The target is the tail fiber assembly protein of Pantoea ananas.

Target sequence: MTKFITVGVNGEITGMYLDDPGGGVELSNEDWNSVGPGYTYFDGKLTPPPEPTDEEIKAQHEAEVKFFNEIEKESRLSFATKKIVVWQTKLLIGRKLTDSESLSLNNWMDYIDALHSIDADTSDKLSWPVAPD

Starting minibinder sequence: SSPSERAKRKILRFLRELGLKPDYPGYLLRVSVKGNIVEVKVKNLTMRLRVSPEEAERLKRLIKLVYLSYETPDGELIAAIRAPSQ

Here is the predicted structure of the unmutated complex.
Amino acid sequence: MTKFITVGVNGEITGMYLDDPGGGVELSNEDWNSVGPGYTYFDGKLTPPPEPTDEEIKAQHEAEVKFFNEIEKESRLSFATKKIVVWQTKLLIGRKLTDSESLSLNNWMDYIDALHSIDADTSDKLSWPVAPD
Amino acid sequence: SSPSERAKRKILRFLRELGLKPDYPGYLLRVSVKGNIVEVKVKNLTMRLRVSPEEAERLKRLIKLVYLSYETPDGELIAAIRAPSQ
């Protein structure tokens, strides 16, 4: 496989590819092994990023927390949805739930409602509700 | 170690076998698969690779074992993996 990068107008590396993407720049194995986040490419030369400022470190941390909050919420919602699917199907086709099944469904729906009430688009650390048994 | 932690290590190993570079210590990686396209994002860098259907299915099975993972409505599987320190 040949190794390619794509480069933005300011020298930022926008993508790395193991096949020709069209409009890419082929890298040697040595350059490919050196490239990483924040590297720039100009006139055949890779340049490592400068040491990050305190502001850049903070911004990176905040971006990671936002991604973490997003995926935490989505993974919990996905799990809860799978837990209730059989009961949803029973109701859709006109079957009745037992009292135990109805209680469980209500507990999982309360959990889903709690998850939906959380705004995960934040760099704040969030507390997550406890899933039902 | 947990099934999720074992799956993360297997994912990182598999990405290396594919020729990608997941080893950025301390960074949070976004690993995703949609169709036969594998994507790894770290900070502002995106690594993207077209893989065989077999390779895509293997990665999808591993991602589903990661606690912090989900599937989008359009079929993209996404996992968050903190790259190990060493």

Every structure and every effect on binding reported here comes from computation, not experiment.

## Candidate 1

Given R50Q, Y67A, L68Y and A80P, the model expects greatly diminished binding. No reliable pose emerges. Previously, binder Tyr67 hydrogen-bonded to target Glu72 and Arg76, while binder Leu68 and Ala80 covered the target helix around Ile71. Removing the tyrosine hydroxyl and putting proline in a strand are both plausible costs, but neither is isolated.

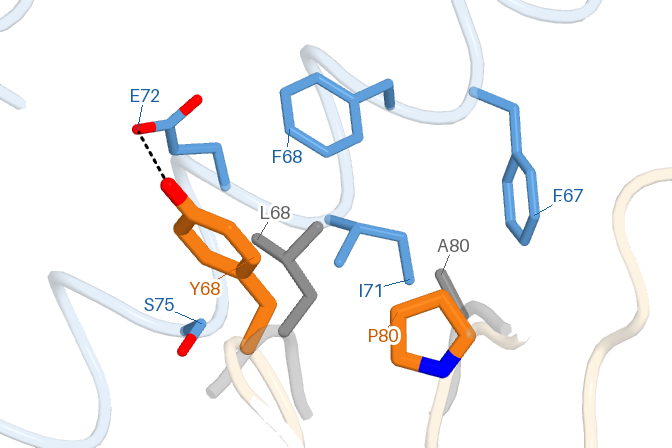
L68Y and A80P, with old side chains gray and new ones orange, beside target Phe67, Phe68, Ile71, Glu72 and Ser75 in blue. The close-ups each come from a single predicted structure, whose polar contacts are dashed; some don't hold up in repeat predictions, and the text doesn't count them.

## Candidate 2

Given T46F, the variant is expected to roughly equal the starting design in binding. This strand position keeps its backbone hydrogen bond with target Met16, and the ring adds contact with target Thr14, Gly15 and Tyr17. Losing the bond from binder Tyr67 to target Arg76 may offset that gain. The mutation is not kept.

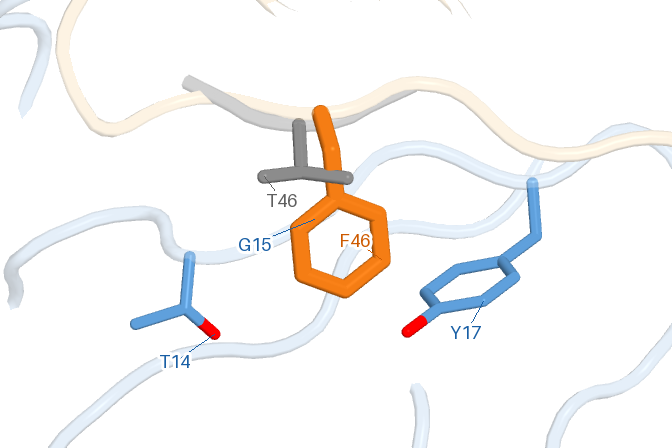
T46F beside target Thr14, Gly15 and Tyr17.

## Candidate 3

Carrying L28F, the modeled complex appears less stable than the starting one. The strand leucine lay against target Glu64 and Phe67. Phenylalanine also reaches target Phe68, but the backbone hydrogen bond to Glu64 disappears. The rigid ring may fit this helix less well despite touching more of it.

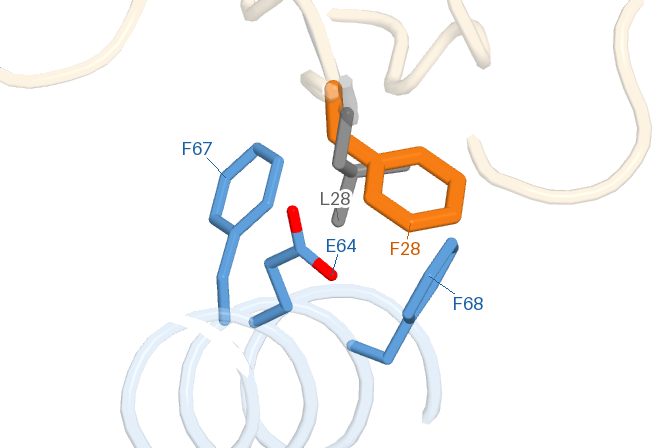
L28F with target Glu64, Phe67 and Phe68.

## Candidate 4

The mutation modeled here is E17R, and it appears to leave binding essentially unaffected. Neither side chain at this helix position steadily contacts the target, which probably explains why the charge reversal is tolerated. Binder Tyr27 gains contact with target Pro37, to no evident benefit. The starting design stays.

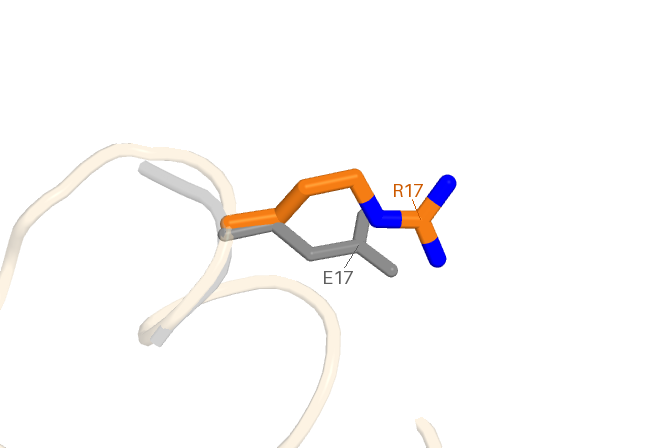
E17R, with no target residue near enough to draw.

## Candidate 5

If Y27H, L28N, T46N and A80L are introduced, the prediction is severely impaired binding. The binder cannot be placed with confidence. Its Leu28 and Ala80 both rested on target Phe67, so a polar asparagine may suit that surface poorly, and leucine may crowd the alanine's space. The individual effects remain unresolved.

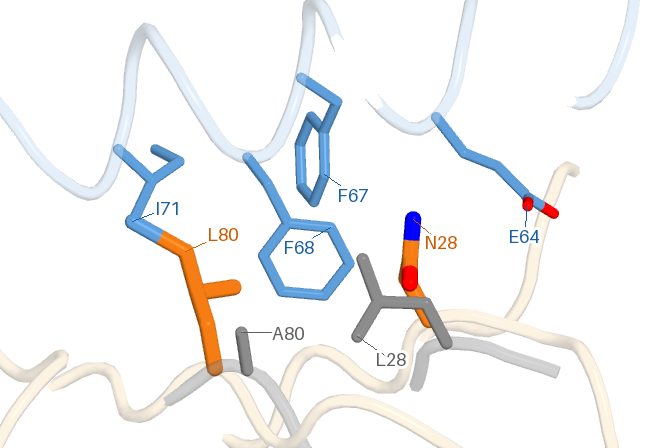
L28N and A80L near target Glu64, Phe67, Phe68 and Ile71.

## Candidate 6

Given I78L, the model expects much weaker binding. Binder Ile78 only grazed target Phe67 and Ile71, yet the variant has no dependable pose. The contacts do not explain this. Perhaps isoleucine, whose beta branching favors strands, supports the binder's sheet.

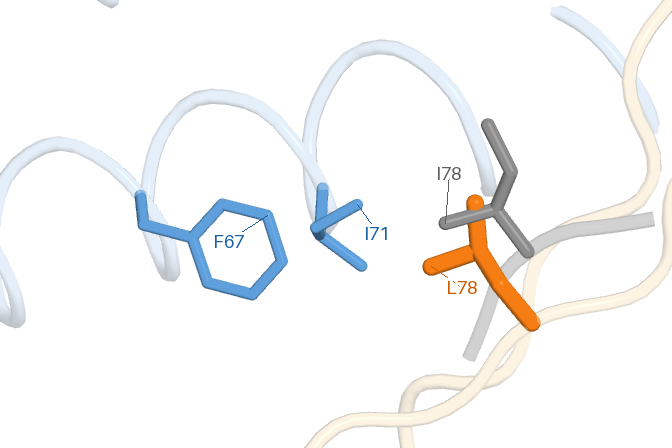
I78L next to target Phe67 and Ile71.

## Candidate 7

With Y24W, R30I, L45G and R82M, the variant is expected to fall far short of the starting design in binding. No convincing pose is found. Glycine removes the binder side chain that lay across target Ile13, Met16, Gly36 and Pro37, and methionine cannot replace binder Arg82's salt bridge to target Glu64. Either loss could contribute, as could the other two mutations.

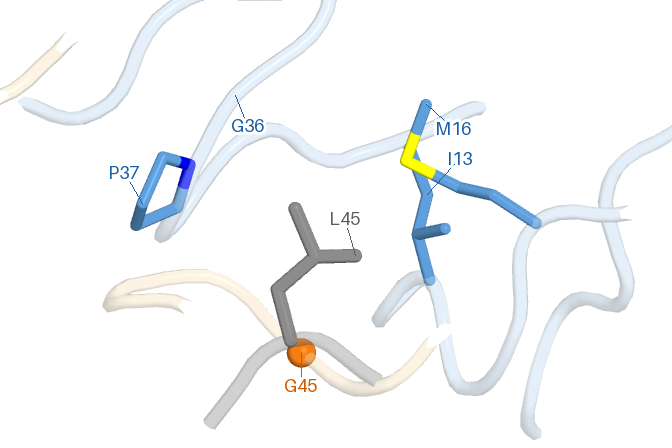
L45G, with the variant laid onto the earlier pose, by target Ile13, Met16, Gly36 and Pro37.

## Candidate 8

Carrying L49T, the predicted complex appears more stable than the starting one. Threonine keeps the contact with target Leu18, and the backbone of neighboring binder Arg50 gains a hydrogen bond to target Asp19. A smaller side chain may let this strand settle closer to the target loop. L49T is carried forward.

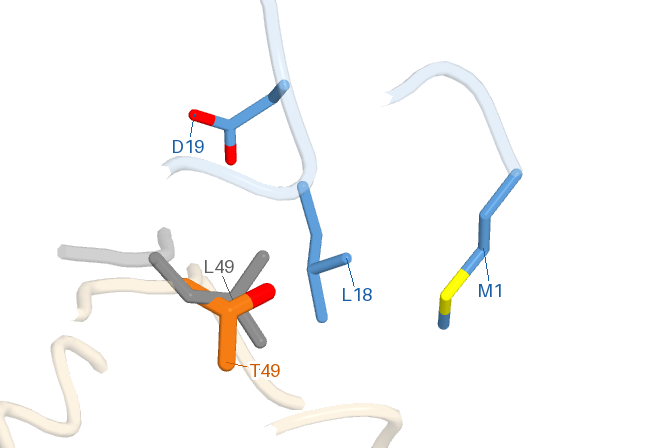
L49T with target Met1, Leu18 and Asp19.

## Candidate 9

Here Y70K is modeled, and it appears to impair binding severely relative to the best design so far. The strand tyrosine lay against target Ile71 and Glu74, whereas lysine finds no lasting contact. Binder Ala80 also leaves target Ile71, and binder Leu28 loses its bond to target Glu64. Despite the nearby acidic residues, this site seems to prefer a broad ring to a flexible cation.

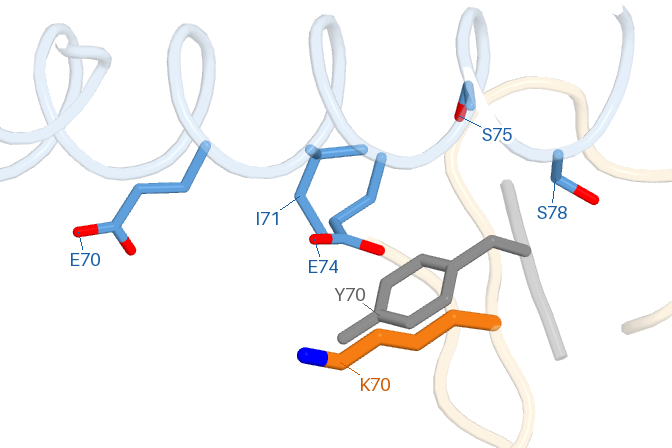
Y70K facing target Glu70, Ile71, Glu74, Ser75 and Ser78.

## Candidate 10

If L68F is introduced, the computed verdict is weaker binding. Both side chains at this loop position touch target Phe68, Ile71 and Glu72, but binder Leu28 loses its backbone bond to target Glu64. The larger ring may shift the binder along the helix without gaining a partner. Leucine stays.

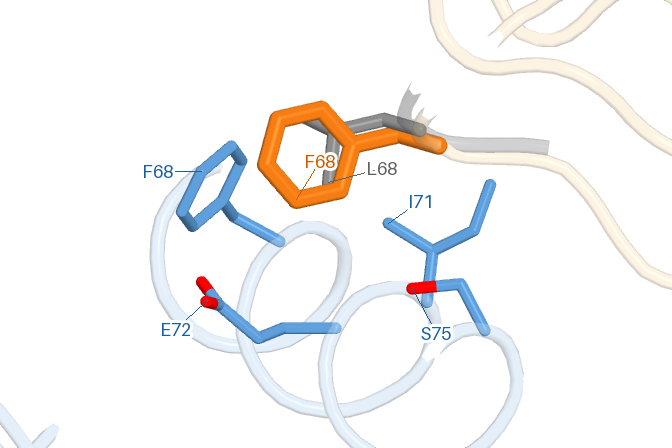
L68F against target Phe68, Ile71, Glu72 and Ser75.

## Candidate 11

Given L20F, Y27D, T49A and R50S, the model expects improved binding. Binder Phe20 and Ala49 maintain contact with target Leu18, while binder Ser50 keeps the backbone bond to target Asp19 and adds one through its hydroxyl. Binder Leu28 reaches target Phe68.

There are apparent costs. Binder Asp27 gives up the tyrosine's contact with target Gln60 and sits near the like-charged target Glu64, which loses its bond to binder Leu28. Binder Lys21 and Leu45 leave target Met16 and Gly15, respectively. A better fit around target Leu18 and Asp19 may outweigh these losses, though no single mutation can be credited. All four are carried forward.

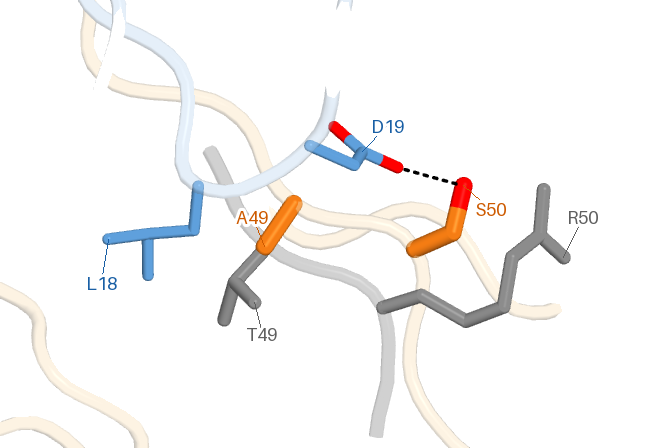
T49A and R50S beside target Leu18 and Asp19.

## Candidate 12

Given I11V and M47Q, the variant is expected to surpass the best design so far in binding. Binder position 11, in a helix, has no steady target contact before or after. On the strand, Gln47 rests on target Met16 as methionine did. Binder Lys21 stops packing against target Trp32, and binder Ser50 loses its side-chain bond to target Asp19, so the contacts leave the gain unexplained. Both mutations are kept.

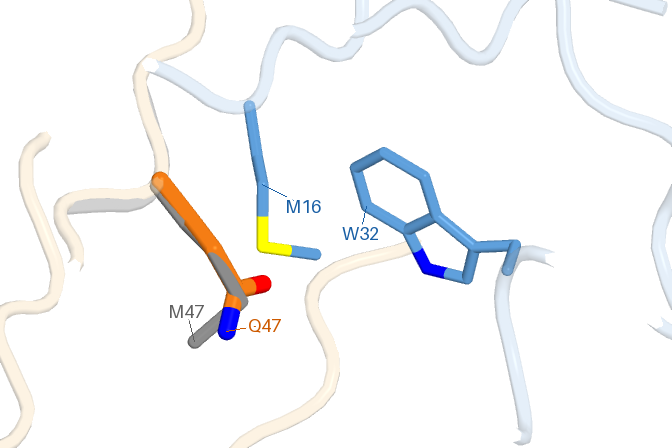
M47Q near target Met16 and Trp32.

## Candidate 13

Carrying K43G, the modeled complex appears less stable than the best design so far. The loop lysine lay along target Pro37 and Gln60, and glycine has no side chain to do so. New contacts from binder Lys21 to target Trp32 and from binder Tyr67 to target Ser75 apparently fail to compensate.

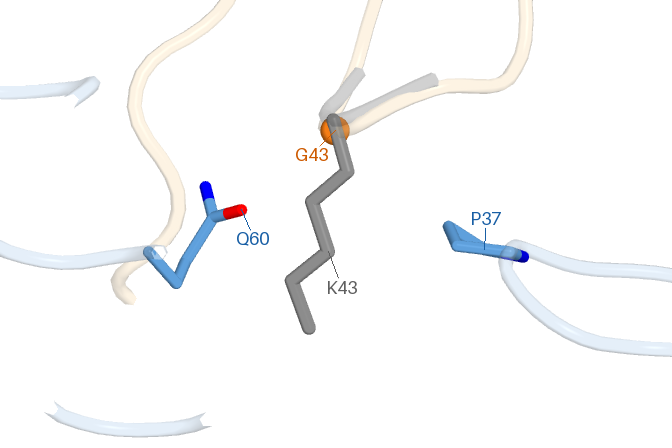
K43G with target Pro37 and Gln60.

## Candidate 14

The mutations modeled are K21W, L29I, K43R and R82K, and together they appear to impair binding greatly. Binder Lys21 hydrogen-bonded to the target backbone at Trp32, Asn33 and Val35, but tryptophan retains only the Asn33 bond. Binder Arg43 preserves the lysine's contacts, and position 29 had little contact to lose. Binder Lys82 keeps the salt bridge to target Glu64 but leaves target Phe68. The loss of an amine suited to clustered backbone carbonyls is a plausible cause, though not an isolated one.

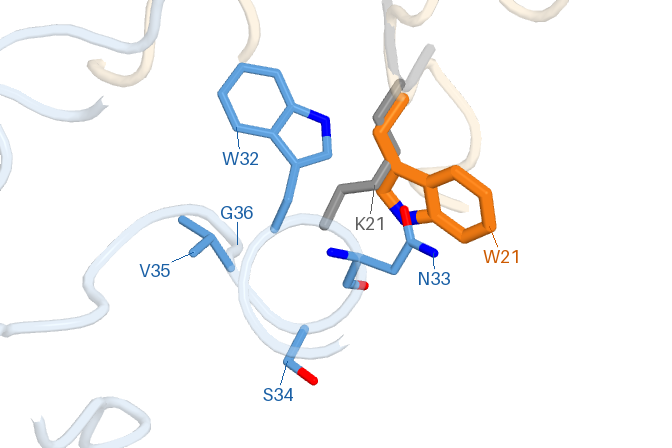
K21W beside target Trp32, Asn33, Ser34, Val35 and Gly36.

## Candidate 15

If L18T and Y24L are introduced, binding is predicted to weaken. Binder position 18 remains at the fringe of the interface. Binder Tyr24 bonded to the backbone of target Val35 and covered Gly36 and Pro37, whereas leucine, shorter and without a hydroxyl, touches only Pro37. Binder Arg82 also loses its salt bridge to target Glu64. These polar losses may account for the pair's effect.

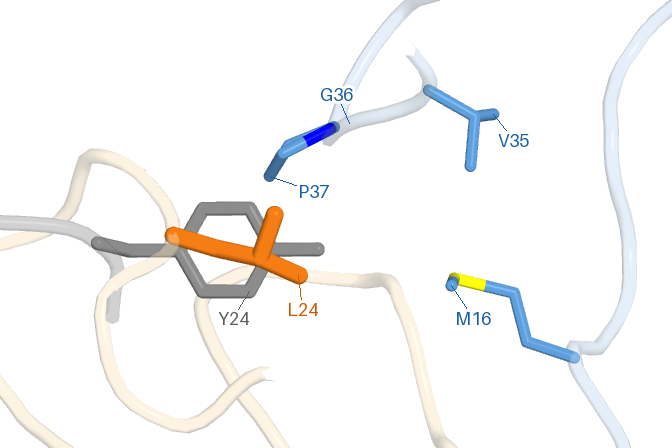
Y24L near target Met16, Val35, Gly36 and Pro37.

## Candidate 16

Given K43M, S50N, L68V and R82K, the model expects sharply diminished binding. Binder Met43, Asn50 and Val68 keep their predecessors' partners, but Lys82 holds neither target Glu64 nor Phe68. Binder Tyr67 trades its bond to target Glu72 for a backbone bond to Ser75. Arginine's longer reach may matter, and valine may fill the leucine site less fully, but these effects cannot be separated.

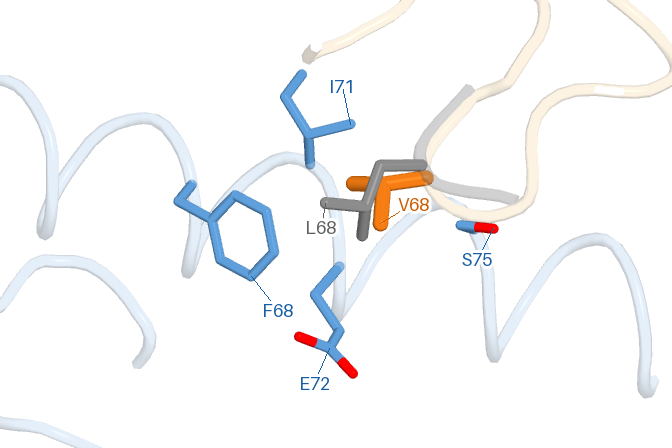
L68V against target Phe68, Ile71, Glu72 and Ser75.

## Candidate 17

With Y24L, A49L, Y70H and R82L, the variant is expected to bind far less well than the best design so far. The binder adopts a different pose, in which its Leu24 and Leu49 have no steady partners. His70 meets target Phe68 and Glu72 instead of Ile71 and Glu74, and binder Leu82 touches target Gln60 and Glu64 without a salt bridge. Changing several anchors at once probably undermines the original arrangement.

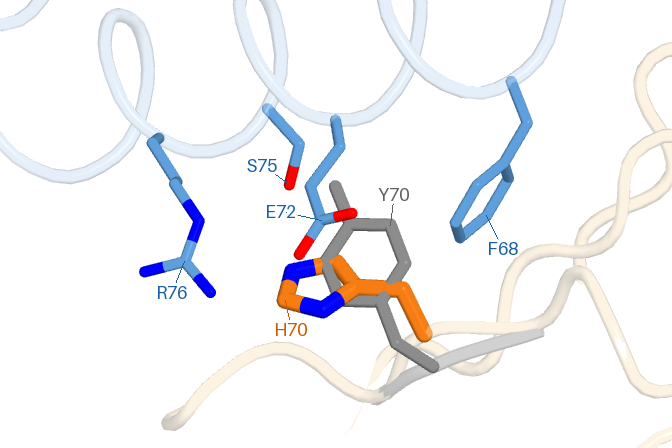
Y70H, with the old binder laid onto the new pose, by target Phe68, Glu72, Ser75 and Arg76.

## The resulting design

Candidate 12 is the best overall and is predicted to bind far better than the start, with a confidently modeled interface. It carries I11V, L20F, Y27D, M47Q, L49A and R50S.

Final sequence: SSPSERAKRKVLRFLRELGFKPDYPGDLLRVSVKGNIVEVKVKNLTQRASVSPEEAERLKRLIKLVYLSYETPDGELIAAIRAPSQ

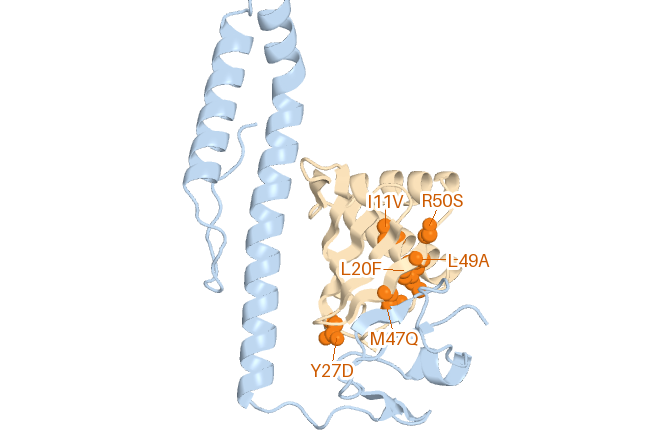
The whole final complex, with the target pale blue, the binder pale orange and side chains that differ from the start as orange spheres.

## What this target wants

The predictions favor a binder strand, positions 46 to 50, whose backbone bonds to target Met16, Leu18 and Asp19. A small side chain at binder position 49, threonine or alanine, appears to suit target Leu18. Binder Phe20, Gln47 and Ser50 fit this region too, although each arrived with other mutations.

Around target Trp32 to Pro37, the favored binder offers Lys21 and Tyr24 as hydrogen-bond donors to the backbone, with Leu45 and the long side chain of Lys43 covering the proline.

Along the target helix bearing Phe67, Phe68 and Ile71, the predictions prefer moderately sized nonpolar binder residues, Leu28, Leu68 and Ala80, together with the ring of Tyr70. Polar contacts flank them, from binder Arg82 to target Glu64 and from binder Tyr67 to target Glu72 and Arg76.

Single mutations in the binder argue against phenylalanine at 28 or 68, lysine at 70, glycine at 43 and leucine at 78. Replacing Lys21, Tyr24, Leu45, Tyr67, Ala80 or Arg82 also looks unfavorable in the predictions, though that evidence comes only from combined mutations.